Q: The target is a CheW-like domain-containing protein from Deinococcus, with this sequence: MSLGVLHLSIHDTSYMVPLQQVLRVLRMAWFTGIPPAPGAPHVVGVLNISGVLHPVVSARKQLGFPDVTPLPEQRLLLLRGKPDFLLWVDDIYGFLEVPMTDFKPIRYTPQSPVEAVIRTQQGSTSVLRPEFFQPPALWEGI

The starting minibinder is: SSKSAYSGLAGAVGMTPEEILQFVEDNPDLKNKFNDNDLKILKKLLKILDGPDYYVKDVVKLFSQASPALKKEFTKLMEAKPNQ

Modelled complex:
């Protein structure tokens, strides 16, 4: 049995994201910047996709990497969530099907951005936990 | 004589879609692993992934139509890192 993962970079580090959590891949787009909020310090903007407004979460900021201005080669991932949201990453290398035997789960903690490590003969790559990046809903607060 | 540490399709890591397709044409042992449908699927996958905006479900559906040989070789290519 195999699982699909998206192979990507944030700053100078490679990661994987489960494909079932990724709805769409977009090139960097003009999003409306918003000031940080105490409940959503890593939400950096909003973007309208087909009439639906989505928060843009900086993966760099959330993982504690140096910030950067948006660049044309960067990508946005539309991740399945409650609600769906955009994750801003540096580059996307492609997708893989990985045998489940290569997944080495990590002990869950709420503070961990990583749910597993994929170990191959080429090395180890962390699998991000998409729920770690989930921002509050933009309309929440009523 | 150059030297990618990768074999098969992964030997084309870092190449453009057109260069990857040419690499397959230039390597009969690799090309012979693929049926004609696989070559069409490979071309479509490379074009979509190089493009600006795509739904992941469309890529997954297209990949599911590939033979086991294409799936294996494409996975090796996607796992390989283009810059060291």
């Amino acid at each position: 049995m195999s699982l699909g993962v998206l192979h990507l970079s944030i700053h100078d580090t490679s990661y994987m994201v489960p494909l079932q959590q990724v709805l769409r891949v977009l090139r960097m787009a003009w999003f409306t910047g918003i000031p940080p909020a105490p409940g959503a310090p890593h939400v950096v903007g909003v973007l309208n996709i087909s009439g639906v407004l989505h928060p843009v979460v900086s993966a760099r900021k959330q993982l504690g990497f140096p910030d950067v201005t948006p660049l044309p080669e960067q990508r946005l991932l539309l991740l399945r969530g409650k609600p769906d949201f955009l994750l801003w990453v540096d580059d996307i290398y492609g997708f893989l099907e990985v045998p489940m035997t290569d997944f080495k789960p990590i002990r869950y903690t709420p503070q961990s951005p990583v749910e597993a490590v994929i170990r191959t003969q080429q090395g180890s790559t962390s699998v991000l936990r998409p729920e770690f990046f989930q921002p509050p809903a933009l309309w929440e607060g009523i | 004589s150059s030297k990618s540490a990768y074999s098969g399709l992964a030997g084309a890591v870092g190449m453009t879609p057109e260069e990857i397709l040419q690499f397959v044409e230039d390597n009969p042992d690799l090309k012979n692993k693929f049926n004609d449908n696989d070559l069409k699927i490979l071309k479509k996958l490379l074009k979509i992934l190089d493009g600006p905006d795509y739904y992941v479900k469309d890529v997954v559906k297209l990949f599911s139509q590939a033979s086991p040989a294409l799936k294996k070789e494409f996975t090796k290519l996607m796992e390989a890192k283009p810059n060291q």

A: Every structure and outcome here is a computed prediction, not a laboratory measurement.

Q: How does the binder's Pro52Lys candidate fare against the starting design, our first template?

A: About equally, by prediction, so the template stays. Lysine keeps this loop's backbone hydrogen bond with target Arg27, which needs no particular side chain. It also brings positive charge near target Arg75, whose hydrogen bond with binder Gly51 disappears, at no evident cost.

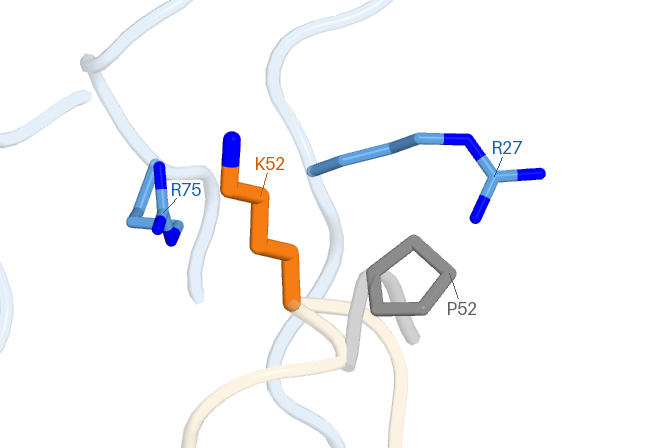
Pro52Lys beside Arg27 and Arg75, with the old side chain gray, the new one orange and target residues blue. Only one of the repeated predictions is pictured each time, with dashes for its possible hydrogen bonds; a bond that most other predictions lack is treated as absent in the text.

Q: Would Tyr54Arg + Lys81Glu disrupt binding?

A: Yes, predicted binding is severely disrupted. In the template, Tyr54 sits in a strand, lying against target Val25 and pairing with its backbone, while Lys81 only grazes target Ser14. Arginine may suit that nonpolar contact poorly, but the candidate has no reliable placement, and either change could be responsible.

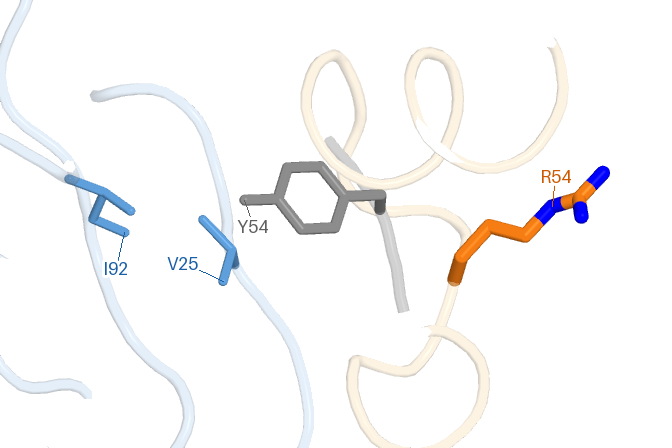
Tyr54Arg with target Val25 and Ile92.

Q: Would Leu49Val be expected to raise or lower binding?

A: Lower it, most likely. This helix position still touches target Phe95, though the shorter valine may cover the ring less well. Binder Lys81 gains contact with target Tyr93, but backbone hydrogen bonds from binder Gly51 and Met78 to target Arg75 and His7 are lost.

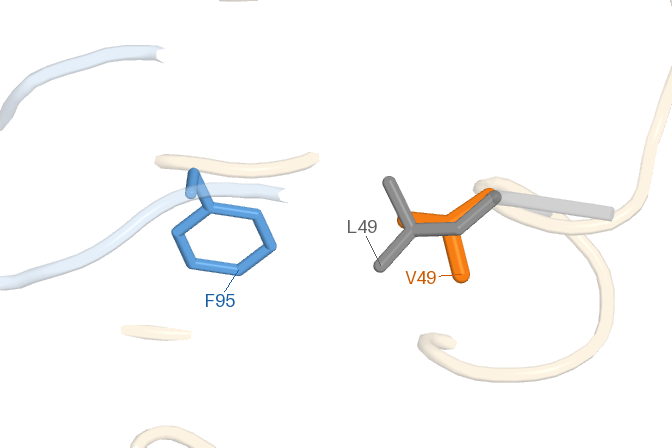
Leu49Val beside target Phe95.

Q: What is the impact of Tyr6His + Pro52Ile on binding strength?

A: Predicted strength drops sharply. The template rests Tyr6, in its first helix, on target Gln122, and Pro52 on target Arg27. The candidate's position on the target is too uncertain to show what replaces those contacts or which change does the damage.

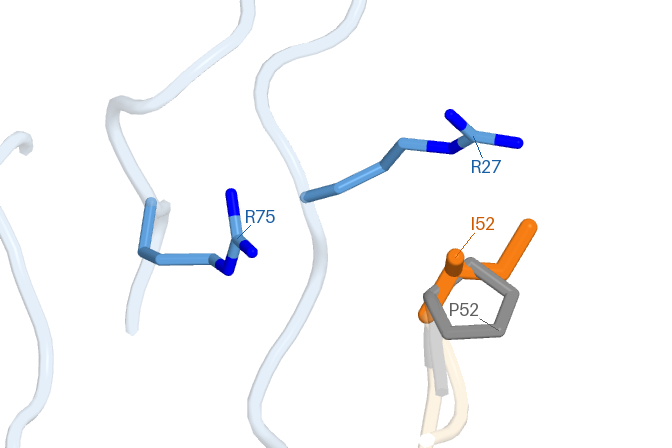
Pro52Ile with target Arg27 and Arg75.

Q: Tighter or looser binding after Thr75Asn?

A: Tighter, as modelled, and this becomes the template. Like threonine, asparagine lies against target Leu96 from the binder's last helix, but it adds a hydrogen bond to the backbone of target Glu97. Its amide reaches farther than threonine's hydroxyl, which probably explains the gain.

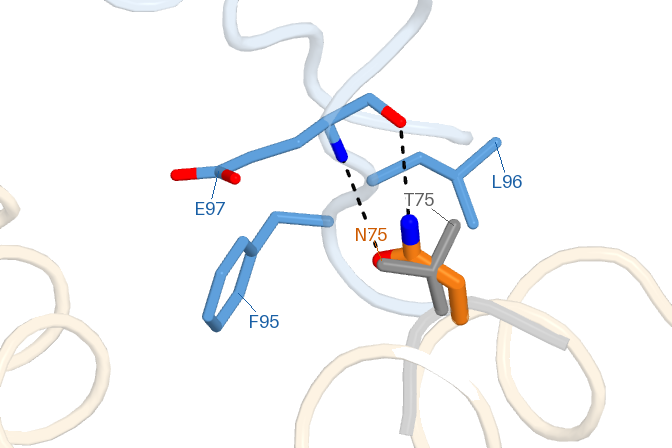
Thr75Asn beside target Phe95, Leu96 and Glu97.

Q: Would Leu45Phe + Met78Leu hurt the binder's grip?

A: Yes, it is predicted to weaken. Position 45 goes from brushing target Phe95 to making no consistent contact. Leu78 still covers target Gly94, Phe95 and Leu96, but lacks Met78's backbone hydrogen bond to target His7. Bonds to target Arg75 also vanish while other contacts shift, so the cause is unclear.

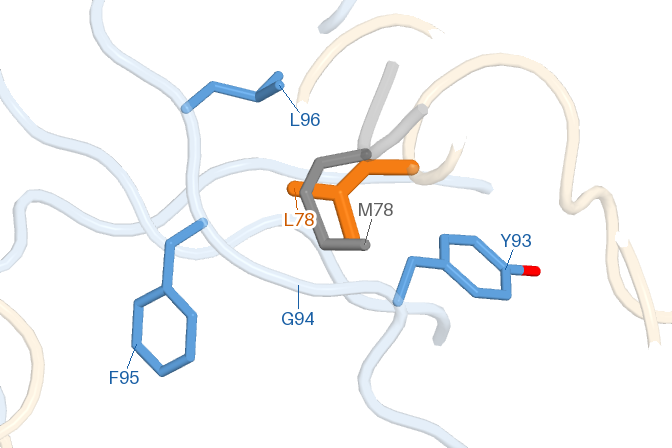
Met78Leu against target Tyr93, Gly94, Phe95 and Leu96.

Q: How does Asp50Glu + Phe63Lys compare with the template?

A: It fares better in the prediction and is carried forward. Helix position 63 trades packing against target Phe95 and Glu97 for a salt bridge with Glu97, while binder Tyr54 and Val56 now meet Phe95. Glu50 loses Asp50's backbone hydrogen bond to target Arg27, and bonds to target Arg75 and His7 go too. The charge pair is a plausible benefit, though the changes are not tested separately.

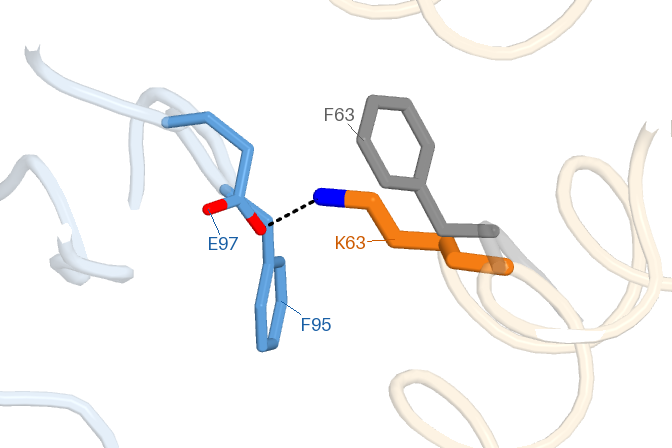
Phe63Lys with target Phe95 and Glu97.

Q: Would Pro52Ala disrupt binding?

A: No, modelled binding looks undisturbed, and the template stands. Alanine touches target Arg75 instead of Arg27 but keeps the backbone hydrogen bond with Arg27. As with lysine, this suggests the proline ring is dispensable.

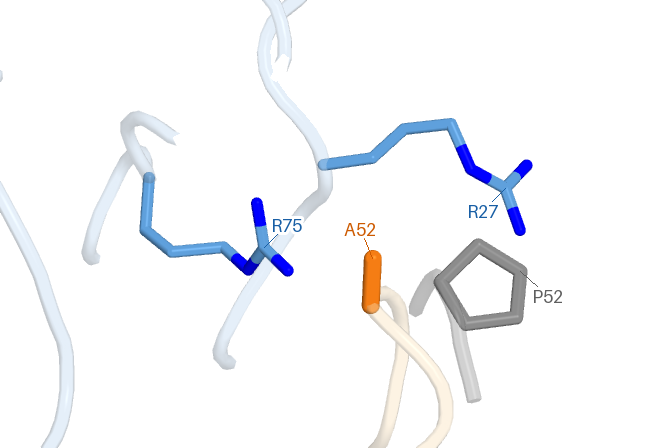
Pro52Ala near target Arg27 and Arg75.

Q: Should Val59Trp + Met78Ser raise or lower binding?

A: Neither; it would likely stay level, so neither change is kept. Tryptophan takes over valine's helix contact with target Phe95. Serine still meets target Gly94, Phe95 and Leu96, and adds hydrogen bonds to target His7 and the Phe95 backbone. These may make up for its smaller nonpolar surface.

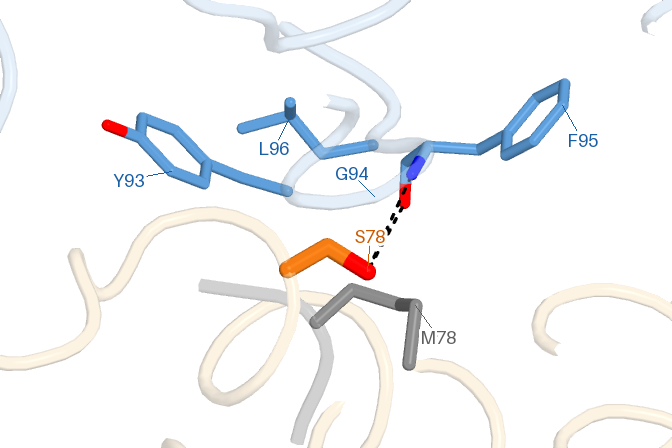
Met78Ser with target Tyr93, Gly94, Phe95 and Leu96.

Q: What does Asp53Ile + Tyr54Phe do to binding strength?

A: It greatly reduces it, in the prediction. Strand residue 53 keeps touching target Leu26 and now lies against target Arg24. Phe54 retains tyrosine's backbone pairing with target Val25 and its packing against Val25 and Phe95. These contacts hardly explain the drop, though removing a negative charge near the target's arginines could matter.

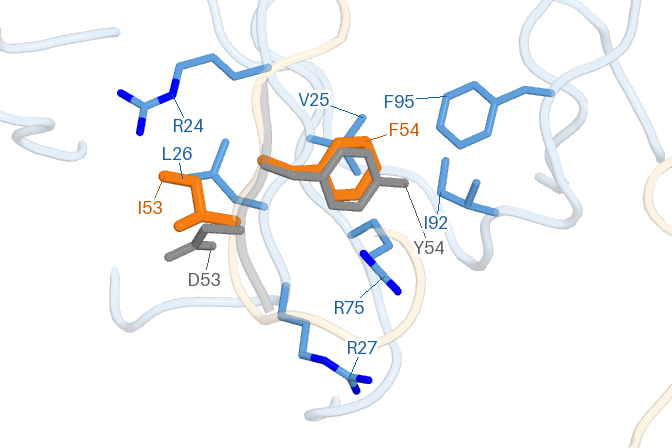
Asp53Ile + Tyr54Phe with target residues including Arg24, Val25, Leu26 and Phe95.

Q: Tighter or looser after Asp53Gly + Tyr54Gln?

A: Much looser, by prediction, with no dependable bound arrangement. Glycine removes the side chain that meets target Leu26 and may make the strand floppier. Glutamine puts a polar group where tyrosine covers target Val25 and Phe95. Either could undermine the strand pairing.

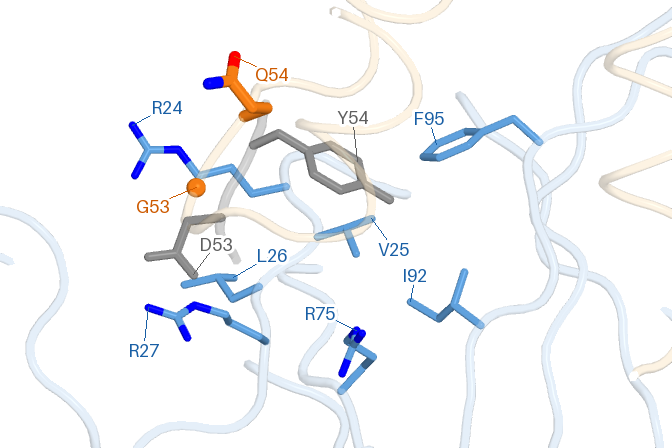
Asp53Gly + Tyr54Gln with target residues including Arg24, Val25, Leu26 and Phe95.

Q: Would Tyr55Leu hurt the grip?

A: No, predicted binding holds steady, and the template is retained. Leucine lies along target Arg24 as tyrosine does, so this strand position seems not to need an aromatic ring.

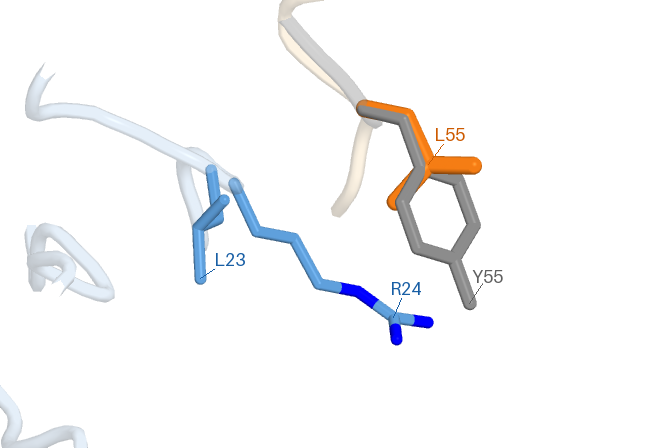
Tyr55Leu beside target Leu23 and Arg24.

Q: How does the Glu79Trp candidate fare?

A: About as well as the template, by prediction, so it is not adopted. Glutamate touches target Leu96 from the last helix, and tryptophan extends that contact to target Met16, Thr120 and Gln122. Covering more surface brings no evident gain here.

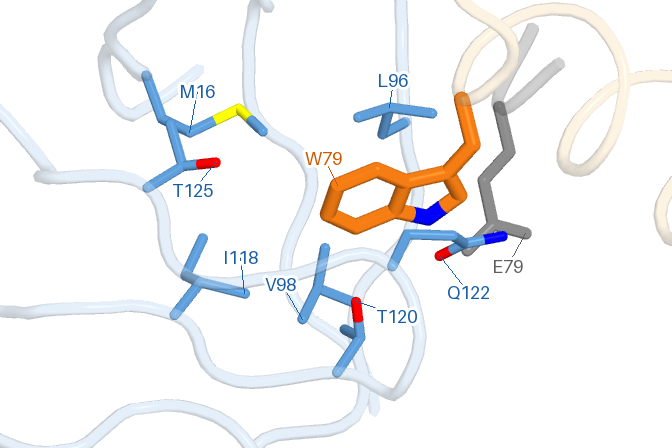
Glu79Trp among target residues including Met16, Leu96, Thr120 and Gln122.

Q: Would Tyr54Ile + Pro82Ala disrupt binding?

A: No, predicted binding improves, making this the new template. Ile54 preserves the backbone pairing with target Val25 and the packing against Val25 and Phe95. Ala82 settles against target Tyr93, where proline has no consistent contact, and binder Tyr55 gains a hydrogen bond to target Arg24. Isoleucine generally suits strands and alanine helices, so either or both may help.

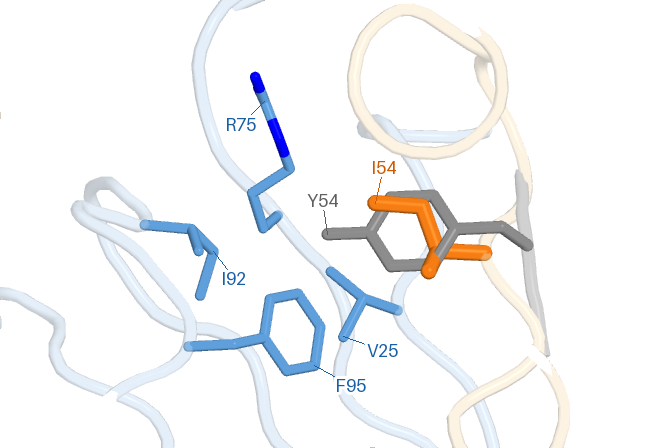
Tyr54Ile with target Val25, Arg75, Ile92 and Phe95.

Q: Would Val56His be expected to raise or lower binding?

A: Lower it greatly, most likely. Val56 nestles among target Leu19, Val22, Leu23, Arg24 and Phe95, and hydrogen bonds backbone to backbone with Leu23. The candidate cannot be placed with confidence; histidine is probably too large and polar for this mostly nonpolar pocket.

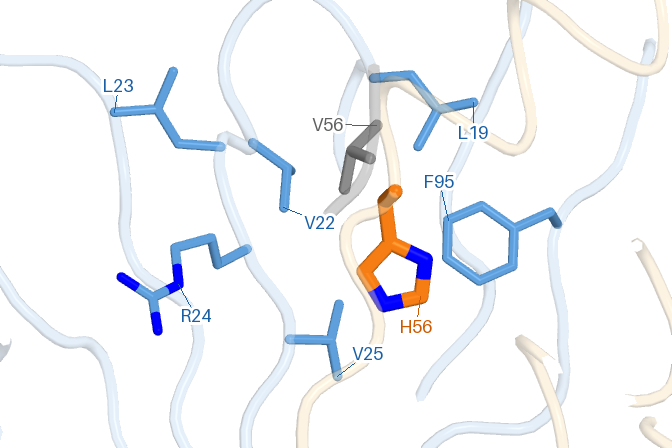
Val56His, laid onto the template's pose, among target Leu19, Val22, Leu23, Arg24, Val25 and Phe95.

Q: What is the impact of Asn75Tyr?

A: Computed binding strength falls steeply. Tyrosine still touches target Leu96, but asparagine's contact and backbone hydrogen bond with target Glu97 disappear, as does binder Lys63's salt bridge to that residue. The bulky ring probably unsettles this polar arrangement.

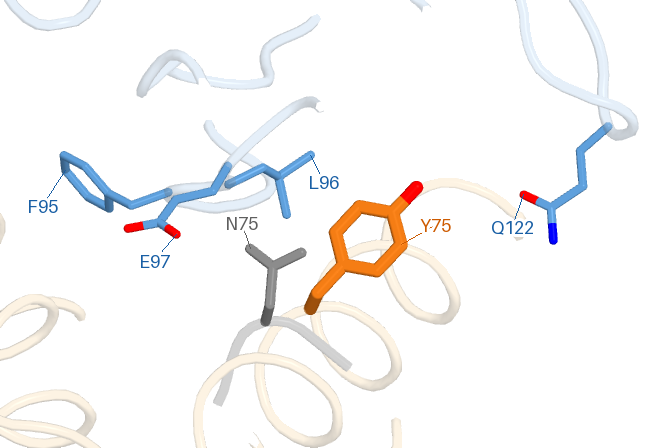
Asn75Tyr near target Phe95, Leu96, Glu97 and Gln122.

Q: Which design is best overall?

A: The one carrying Asp50Glu + Tyr54Ile + Phe63Lys + Thr75Asn + Pro82Ala. It is predicted to bind far better than the start, with a confidently modelled interface.

Its sequence is: SSKSAYSGLAGAVGMTPEEILQFVEDNPDLKNKFNDNDLKILKKLLKILEGPDIYVKDVVKLKSQASPALKKEFNKLMEAKANQ

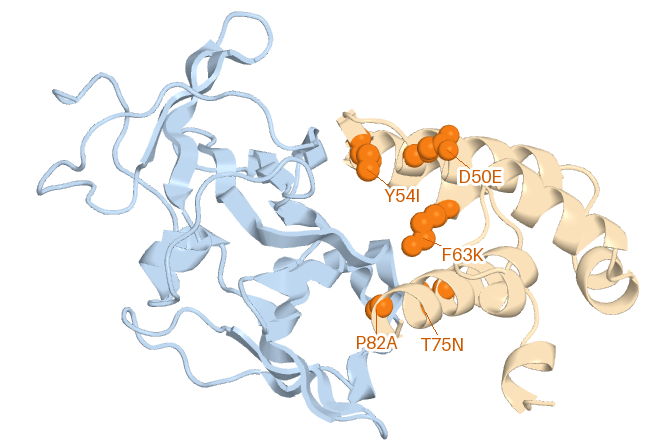
The final complex, with the target pale blue, the binder pale orange and side chains that differ from the start as orange spheres.

Q: What does this target want from a binder?

A: The predictions favor backbone pairing from binder positions 52, 54 and 56 to target Arg27, Val25 and Leu23. They favor a compact nonpolar residue at 56, with hydrophobic side chains at 49, 54 and 59 around target Phe95 and leucine preferred over valine at 49.

At target Glu97 they favor polar partners, with asparagine at binder 75 bonding to its backbone. Lysine at 63 pairs with its charge and alanine at 82 meets target Tyr93, though each arrives alongside another change. Aspartate at 53, which forms a salt bridge with target Arg24, looks worth keeping, and Met78 covers the target strand from Gly94 to Leu96.

Binder positions 52, 55 and 79 tolerate some substitutions without predicted gain. Avoid histidine at 56 and tyrosine at 75, and be wary of arginine or glutamine at 54, which appear only in paired changes with much weaker predicted binding.